Varying an antibody Fv against peptide deformylase

The surface covered by this antibody Fv took in strands, loops and a helical stretch of its target, a peptide deformylase from candidate-phyla bacteria. It mixed aromatic side chains, which offer broad faces for packing, with acidic ones, which can accept hydrogen bonds or pair with positive charges.

Target sequence: MNCILKWRRIMKIREYPDPVLRIESEEVTRYDKSLKNIIRQMINAMKFKEGIGLAANQIGITERIMVLDFNGKPMELINPEITGKSKEKEFQFESCLSCPDFSASMKRFIGIDVEFINVSGNKKKMHLEGIFARVFQHELDHLNGILIIDYAPNRERFNYNLYITKENKYDRD

Starting design: VH: QVQLVQSGAEVKKPGASVKVSCKAFGYTFTKYYMHWVRQAPGQGLEWVGWISADKDRTNYAQKFQGRVTMTRDTSISTAYMELSRLRSDDTAVYYCARTKLSMPNDDIWGQGTMVTVSS VL: DIQMTQSPSSVSASVGDRVTIACRASESDNILVNWYQQRPGKAPQLLIYANDKLASGVPSRFSGSGSGTDFTLTINSLQPEDFATYYCQQGTFPSYTFGGGTKLEIK

Folding the sequences together gives this model.
């Protein structure tokens, strides 16, 4: 039993106000075993927390890597960027593994065109709609050091900062 | 079948405490928040607070700060709400309801527990 | 906390009528509103989430709309089973608040 727990190493999700969440992530320029290992760690952390997206800086790695869950199938997106945007936007609730207990009403483009590189170094293009477009925009914000709390009205942000301060007083390592 | 089953009605005197239980069936208990909402007779709904899905964090409405404690026992999939220093205006039906915070379209409520506070 | 003001507090209508219930938030910006139905003696049930999205199993005669501070629930072609009290609700951190309710009575 204890050996199984040792083999399921799950990276800890970094939580607001951890400074690593504010670092603008660096472009990936290598496609090697270390990159594959990072992607595996990200997918494991995402699956363990049952998230539908994760950015690398959420596990302390400041490289431009995200993973998304497409209906149970994870995909890595390296050096992702938006190359086209719909005219229309839509409000929806978003939550974030790095902003625990917080949900925000977020206005996002309903459709986007994206480019990225896969783990093999091949350039990819995709059109994303709905939830997948939303999650991509959410994770891209992470890579730019932006959190959903940044979009919240001043009252919500102030109240969340008070809440987090109270929780960290009891959860200090 | 997904359902929430609450403890039975309680009659209490002013100054006492009450602890209402809410047992979950048919879903992964630790993946959802548990909210508590009350309704005084003939009155509207009033949010009391929630307990988080994964670390037993709590958030209470300001009106109940210092008087309410929400806990849970994940080994028996049961949530609890305790209200202390009871007053007659705490007489209400108390509901538990589960939600996912970011996607509140999972709307499962308990049947309610009547708490009567009278001398 | 954001206060939710519902109007009217009660309404009488006939089967087949179109009924509109309003909810106003005390503050603007990025509010998403849910709507609940509560039949006498029953727990509330979710009808609408995120302003305008139907909850699972809810008939299409129910619809929600609104943005900013002004939100509405509309029932097209009122049915006898729609006799109930309706509540709007908002959840902006740190708290969730309900409107005062609108009692819908069938003539």
């Amino acid at each position: 039993m204890n050996c199984i727990l040792k083999w399921r190493r799950i990276m800890k999700i970094r939580e607001y106000p951890d400074p690593v969440l504010r670092i603008e992530s660096e472009e990936v320029t290598r496609y090697d075993k270390s990159l594959k290992n990072i992607i595996r760690q990200m997918i494991n952390a995402m699956k363990f927390k049952e998230g539908i997206g994760l950015a690398a800086n959420q596990i302390g790695i400041t490289e431009r890597i995200m993973v998304l869950d497409f209906n149970g199938k994870p995909m890595e997106l390296i050096n992702p960027e938006i190359t086209g945007k719909s005219k229309e936007k839509e409000f929806q609730f978003e939550s974030c593994l790095s902003c625990p207990d917080f949900s925000a009403s977020m206005k996002r483009f309903i459709g986007i065109d994206v480019e990225f590189i896969n783990v093999s170094g091949n350039k990819k293009k995709m059109h994303l709609e709905g939830i997948f477009a939303r999650v991509f925009q959410h994770e891209l914000d992470h890579l730019n050091g932006i959190l959903i709390i940044d979009y919240a009205p001043n009252r919500e942000r102030f109240n969340y900062n008070l809440y987090i301060t109270k929780e960290n007083k009891y959860d200090r390592d | 079948q997904v359902q929430l089953v609450q403890s039975g009605a309680e009659v209490k005197k002013p100054g006492a405490s009450v602890k209402v239980s809410c047992k979950a069936f048919g879903y992964t208990f630790t993946k959802y928040y548990m909210h508590w909402v009350r309704q005084a007779p003939g009155q509207g709904l009033e949010w009391v607070g929630w307990i988080s899905a994964d670390k037993d964090r709590t958030n209470y409405a300001q009106k109940f700060q210092g008087r309410v404690t929400m806990t849970r026992d994940t080994s028996i999939s049961t949530a609890y709400m305790e209200l202390s220093r009871l007053r007659s205006d705490d007489t209400a039906v108390y509901y538990c309801a589960r939600t996912k915070l970011s996607m509140p379209n999972d709307d499962i409520w308990g049947q309610g527990t009547m708490v009567t506070v009278s001398s | 906390d954001i206060q939710m003001t519902q109007s009217p507090s009660s309404v009488s209508a006939s089967v087949g009528d179109r009924v509109t219930i309003a909810c106003r938030a005390s503050e603007s910006d990025n509010i998403l509103v849910n709507w609940y139905q509560q039949r006498p003696g029953k727990a509330p049930q979710l009808l609408i989430y995120a302003n305008d999205k139907l909850a699972s199993g809810v008939p299409s005669r129910f619809s929600g709309s609104g943005s900013g501070t002004d939100f509405t629930l509309t029932i097209n072609s009122l049915q006898p089973e729609d006799f109930a009290t309706y509540y709007c609700q908002q959840g902006t951190f740190p708290s969730y608040t309900f409107g005062g309710g609108t009692k819908l009575e069938i003539k």

Residues are numbered sequentially along each chain, not by an antibody convention. All structures and effects on binding were computed, and none was tested experimentally. Each variant was made from the running best, initially the starting design, and compared with it.

The first variant changed heavy-chain tryptophan 50 to serine in CDR-H2, where the indole ring had rested against target Asp101. The model suggested that this edit left affinity far lower than before. The variant could not be placed reliably on the target, so its contacts were unknown, but serine was probably too small to replace the ring.

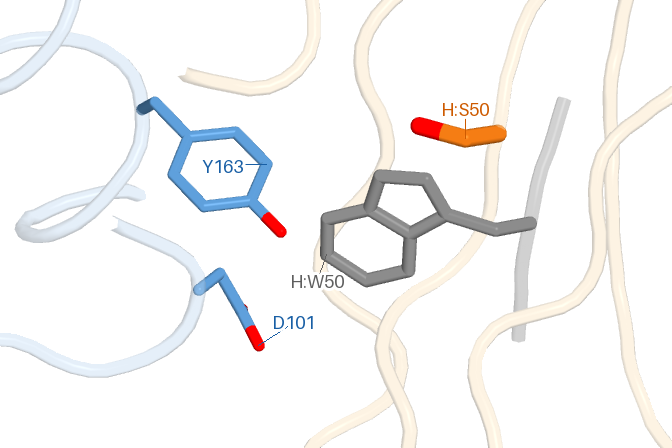
Heavy-chain tryptophan 50 (gray) to serine (orange), with target Asp101 and Tyr163 in blue. These views use one predicted model apiece and draw its polar contacts as dashes; a bond that most other predictions lack is treated as absent in the text.

The next edit was light-chain phenylalanine 93 to leucine in CDR-L3. The ring had sat among target Phe102, Asn159, Tyr160 and Tyr163, while its backbone hydrogen-bonded to target Glu156. Where this edit was made, predicted affinity fell steeply. No dependable pose emerged, although a shorter, branched side chain would plausibly fit those aromatic neighbors less well.

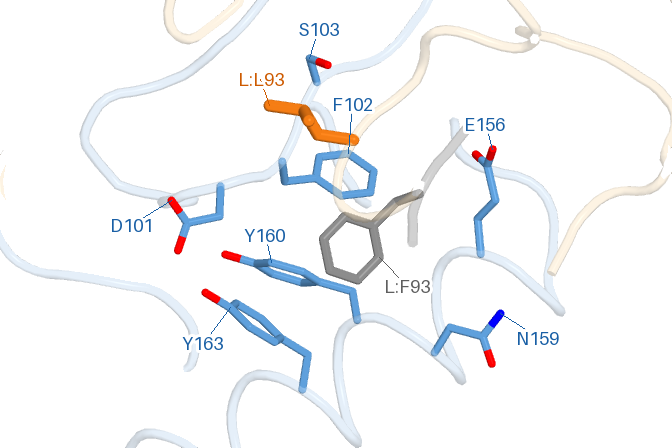
Light-chain phenylalanine 93 to leucine, near target Phe102, Asn159, Tyr160 and Tyr163.

Light-chain proline 94 to serine altered the adjacent residue, which had leaned on Asn159 in the target's helix. Relative to the running best, the edit made the modeled interaction stronger. Serine kept that packing and hydrogen-bonded to target Glu156 and Asn159, probably helping because its hydroxyl and backbone NH are donors that proline lacks. Heavy-chain Trp50 and Arg57 also reached target Tyr163. This variant became the running best.

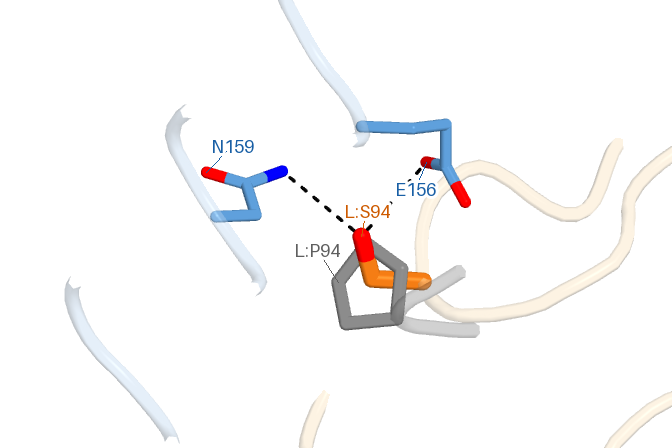
Light-chain proline 94 to serine, beside target Glu156 and Asn159.

Light-chain phenylalanine 93 to methionine replaced a ring that now touched target Asp101 as well as its earlier partners. The model suggested that this left affinity much lower. Methionine still reached target Asp101, Phe102, Tyr160 and Tyr163, but lost Asn159 and the backbone bond to Glu156. A flexible hydrophobic chain apparently could not stand in for a flat, rigid ring.

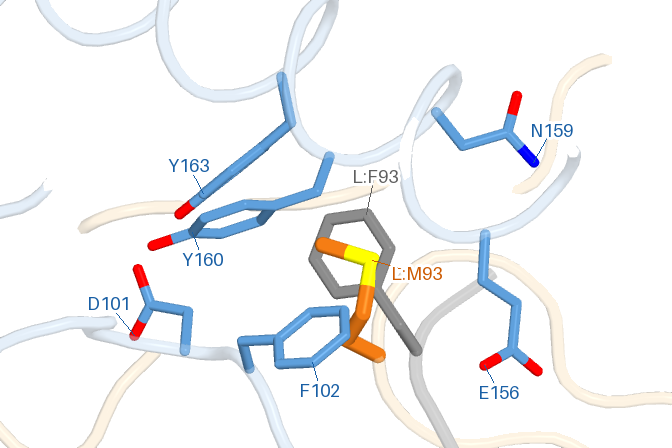
Light-chain phenylalanine 93 to methionine, among target Asp101, Phe102, Tyr160 and Tyr163.

In CDR-L2, light-chain lysine 53 to histidine changed a residue that had formed a salt bridge with target Glu90 and lain against target Gln92. With this edit, computed affinity slipped. Histidine hydrogen-bonded to Gln92 but made no salt bridge. Being shorter and mostly uncharged, it was probably a poorer partner for the acidic strand.

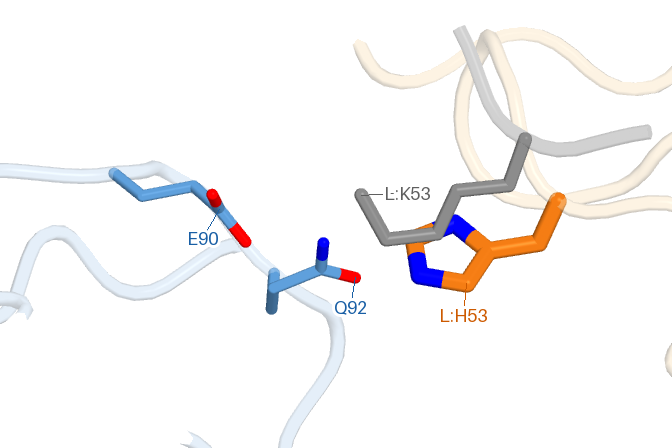
Light-chain lysine 53 to histidine, with target Glu90 and Gln92.

Heavy-chain tyrosine 33 to arginine, in CDR-H1, replaced a side chain that both touched and hydrogen-bonded to target Asp101. Compared with the running best, the predicted interaction was neither stronger nor weaker. Arginine bonded to the backbone of Asp101, while heavy-chain Arg57 lost its salt bridge to that residue. Charge pairs also formed and broke elsewhere, so gains and losses may have canceled. Tyrosine stayed.

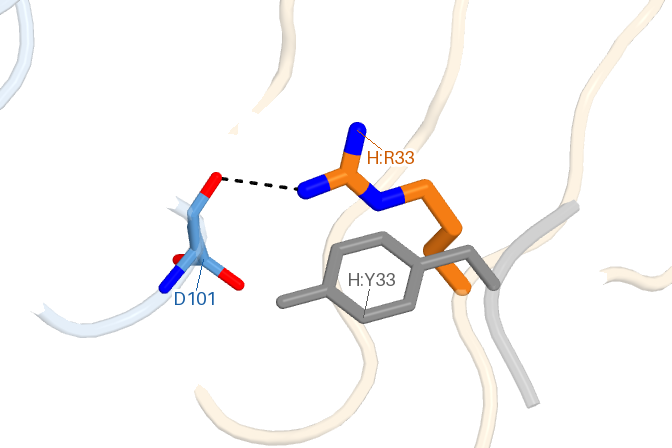
Heavy-chain tyrosine 33 to arginine, next to target Asp101.

Light-chain aspartate 29 to phenylalanine put a ring in CDR-L1, where the aspartate had contacted target Pro153. The model suggested that affinity remained about where it was. The ring spread across target Tyr151, Ala152 and Pro153, but other light-chain contacts disappeared, including a salt bridge from Asp1 to target Arg155. Those losses may have offset the added packing, and the edit was not kept.

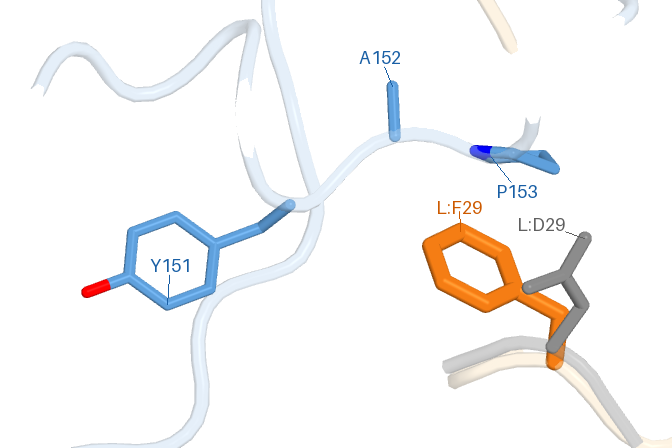
Light-chain aspartate 29 to phenylalanine, with target Tyr151, Ala152 and Pro153.

Heavy-chain serine 102 to histidine enlarged a CDR-H3 residue that only grazed target Ser103 in the running best. Where this edit was made, predicted affinity was essentially preserved. Histidine lay against target Asp101, Phe102 and Ser103 and bonded to the Asp101 backbone. Meanwhile, the light chain lost packing against target Gln92 and Phe93, perhaps trading one patch of contact for another. The running best was unchanged.

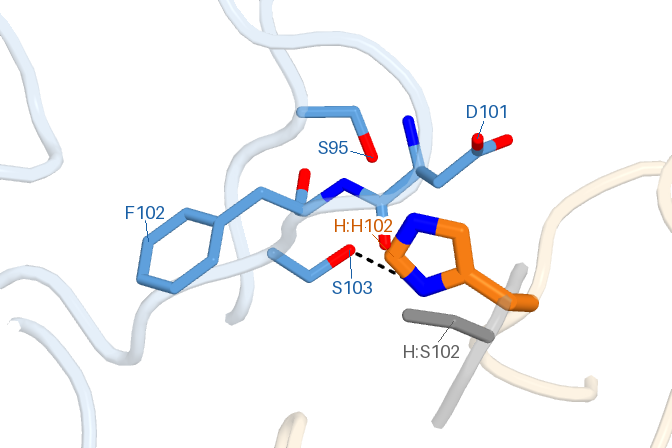
Heavy-chain serine 102 to histidine, near target Ser95, Asp101, Phe102 and Ser103.

Light-chain phenylalanine 93 to arginine introduced a charge where the ring had met target Asp101, Asn159 and the aromatic cluster. Relative to the running best, this made the modeled interaction far weaker. Arginine touched target Phe102 and bonded to the Asp101 backbone, but gave up the ring's contacts with the helix. Light-chain Ser94 also lost its bond to target Asn159. As with leucine and methionine, the likely problem was the missing aromatic face.

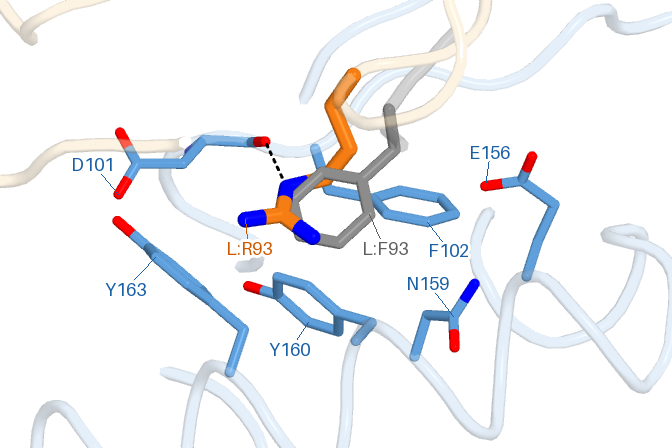
Light-chain phenylalanine 93 to arginine, with target Asp101, Phe102, Asn159, Tyr160 and Tyr163.

Heavy-chain aspartate 106 to leucine altered a CDR-H3 residue with no persistent target contact. The model suggested that this edit left affinity higher than before. Leucine made no lasting contact either, although heavy-chain Leu101 gained packing with target Ser95, light-chain Thr92 regained packing with target Glu156, and some other contacts vanished. The contacts did not clearly explain the result, which may have reflected a change in loop shape. The edit was carried forward alongside light-chain Ser94.

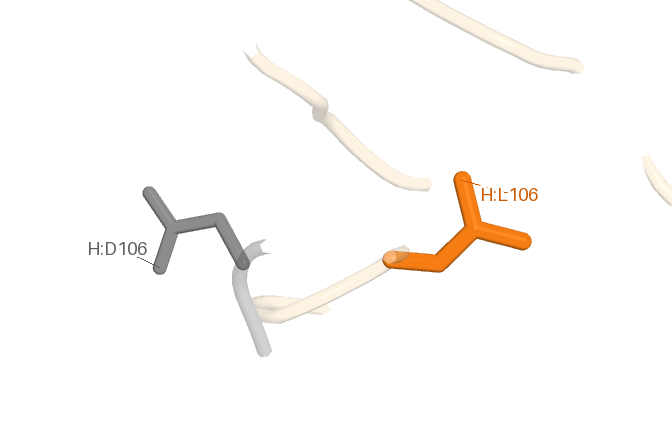
Heavy-chain aspartate 106 to leucine, with the earlier binder overlaid on the new pose and no target residue near enough to draw.

Heavy-chain serine 102 to proline changed a residue that now just brushed target Phe93 and Ser95. With this edit, the binder's predicted affinity climbed. Proline settled against target Phe93, Glu94 and Ser95, and its backbone hydrogen-bonded to target Ser103. Heavy-chain Met103 also reached target Phe93, while heavy-chain Leu101 released target Phe102 and Ser103. The compact ring may have both fitted the strand and steadied the loop, something histidine's extra bulk would not do. This variant became the running best.

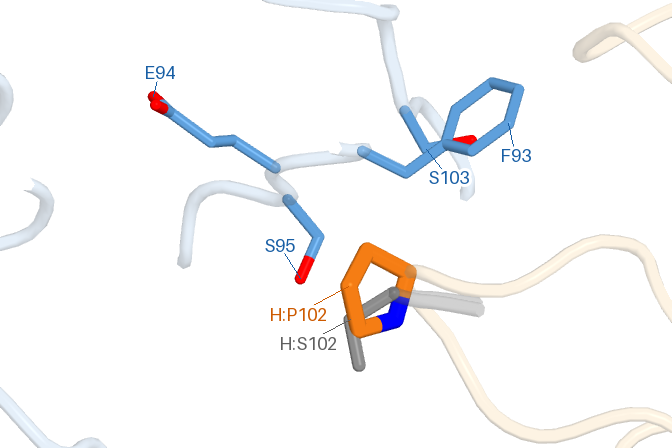
Heavy-chain serine 102 to proline, beside target Phe93, Glu94, Ser95 and Ser103.

Heavy-chain aspartate 56 to glycine removed a CDR-H2 side chain that had no consistent partner on the target. Against the running best, the computed interaction was about equally strong. Glycine likewise stayed out of contact, but heavy-chain Arg57 paired with target Glu167 and heavy-chain Thr58 bonded to target Lys166. Arg57 also lost packing against target Asp101, suggesting a rearrangement without net benefit. The edit was set aside.

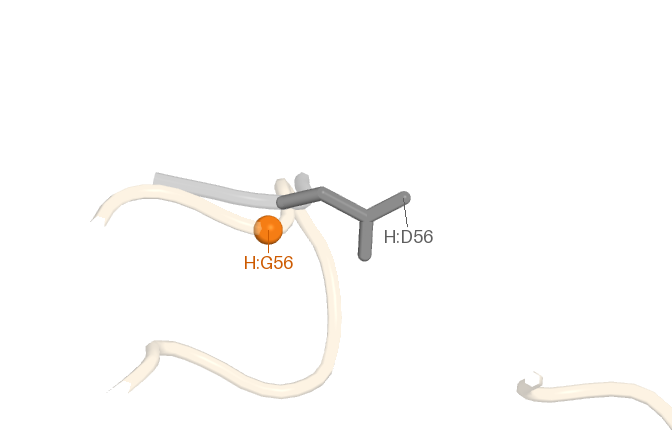
Heavy-chain aspartate 56 to glycine, with no target residue close enough to show.

Light-chain aspartate 29 to valine revisited the position touching target Pro153. The model suggested that affinity stayed roughly level. Valine touched the same proline, and no other contacts changed. Together with the phenylalanine variant, this implied a tolerant position where the negative charge mattered little. Aspartate was retained.

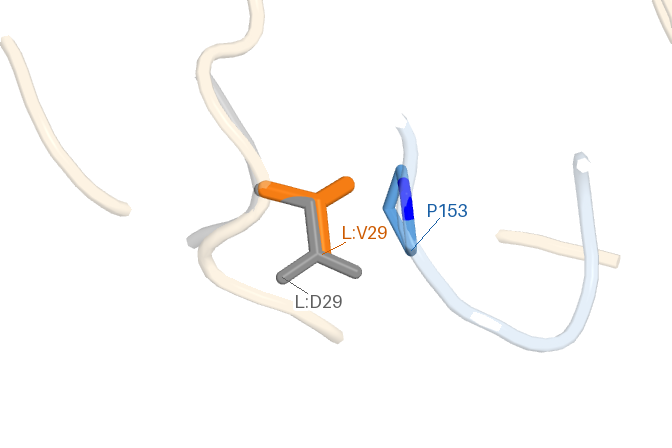
Light-chain aspartate 29 to valine, next to target Pro153.

Heavy-chain tryptophan 50 to asparagine replaced a ring that by now spanned target Asp101 and Tyr163. Where this edit was made, expected affinity dropped. Asparagine held neither residue, and light-chain Phe93 and Ser94 lost hydrogen bonds to target Glu156. Both this and the serine variant suggested that a small polar side chain could not supply the indole's packing.

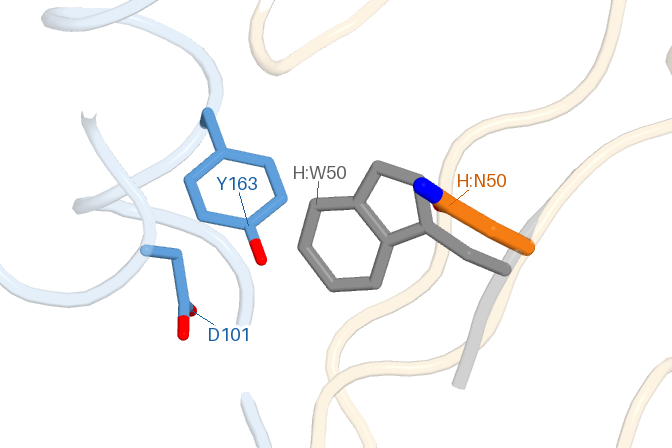
Heavy-chain tryptophan 50 to asparagine, with target Asp101 and Tyr163.

Heavy-chain arginine 57 to asparagine changed a CDR-H2 residue that had lain against target Asp101 and Glu167, forming a salt bridge with the former. Relative to the running best, the edit made the predicted interaction no clearly stronger or weaker. Asparagine kept the Glu167 contact and hydrogen-bonded to target Tyr163, possibly compensating for the lost charge pair. Arginine remained in place.

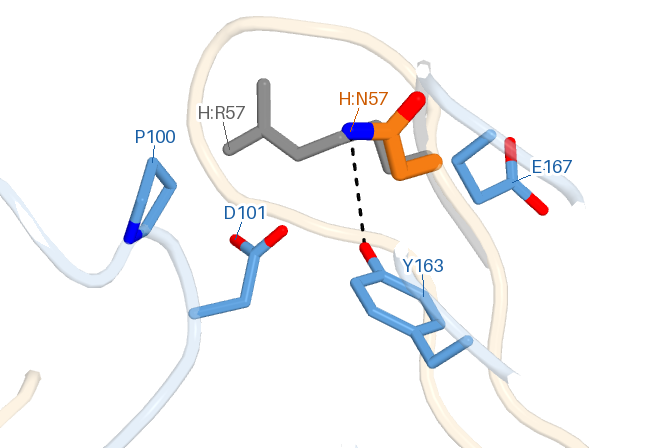
Heavy-chain arginine 57 to asparagine, near target Pro100, Asp101, Tyr163 and Glu167.

Heavy-chain leucine 101 to glycine removed a CDR-H3 side chain that had rested against target Ser95 and Asp101. The model suggested that this left affinity lower than before. Glycine made no lasting contact, and heavy-chain Pro102 shifted from target Phe93 and Glu94 toward Asp101 and Phe102. Leucine probably contributed its own packing while keeping its neighbor positioned on the strand.

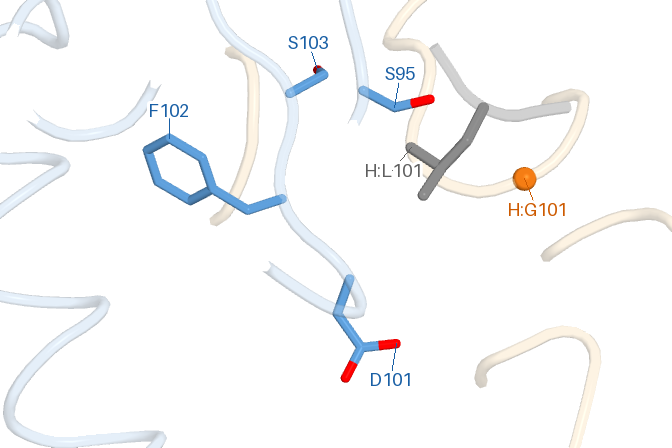
Heavy-chain leucine 101 to glycine, with target Ser95, Asp101, Phe102 and Ser103.

The best design overall combined light-chain proline 94 to serine, heavy-chain aspartate 106 to leucine and heavy-chain serine 102 to proline. It was predicted to bind far better than the starting design, and its interface was modeled with confidence.

Final design: VH: QVQLVQSGAEVKKPGASVKVSCKAFGYTFTKYYMHWVRQAPGQGLEWVGWISADKDRTNYAQKFQGRVTMTRDTSISTAYMELSRLRSDDTAVYYCARTKLPMPNLDIWGQGTMVTVSS VL: DIQMTQSPSSVSASVGDRVTIACRASESDNILVNWYQQRPGKAPQLLIYANDKLASGVPSRFSGSGSGTDFTLTINSLQPEDFATYYCQQGTFSSYTFGGGTKLEIK

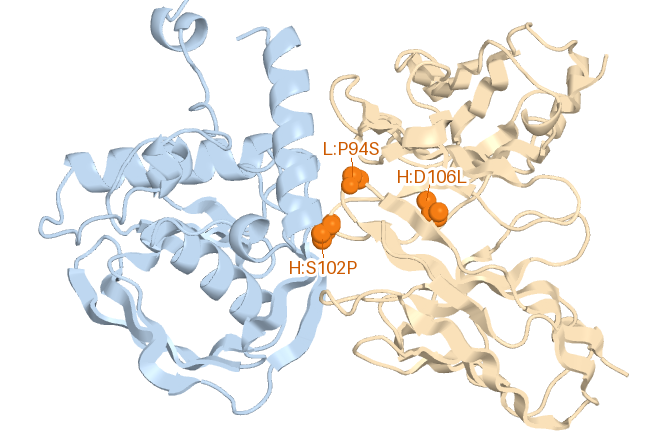
The whole final complex, with the target in pale blue, the binder in pale orange and the side chains that differ from the start as orange spheres.

Against this target, the predictions favored aromatic rings at light-chain 93, facing target Phe102, Tyr160 and Tyr163, and at heavy-chain 50, facing target Asp101 and Tyr163. They favored a small hydrogen-bond donor at light-chain 94 for target Glu156 and Asn159, and a long, positive side chain at light-chain 53 for target Glu90. In CDR-H3, they preferred hydrophobic bulk at heavy-chain 101, proline at heavy-chain 102 against the target's strand, and leucine over aspartate at heavy-chain 106, apparently for indirect reasons.

Light-chain 29 and heavy-chain 33, 56 and 57 tolerated the replacements tried, and added local contacts alone did not guarantee higher predicted affinity. The edits the predictions argued against were replacing either key ring with a nonaromatic side chain, giving up the charge at light-chain 53, and stripping the side chain from heavy-chain 101.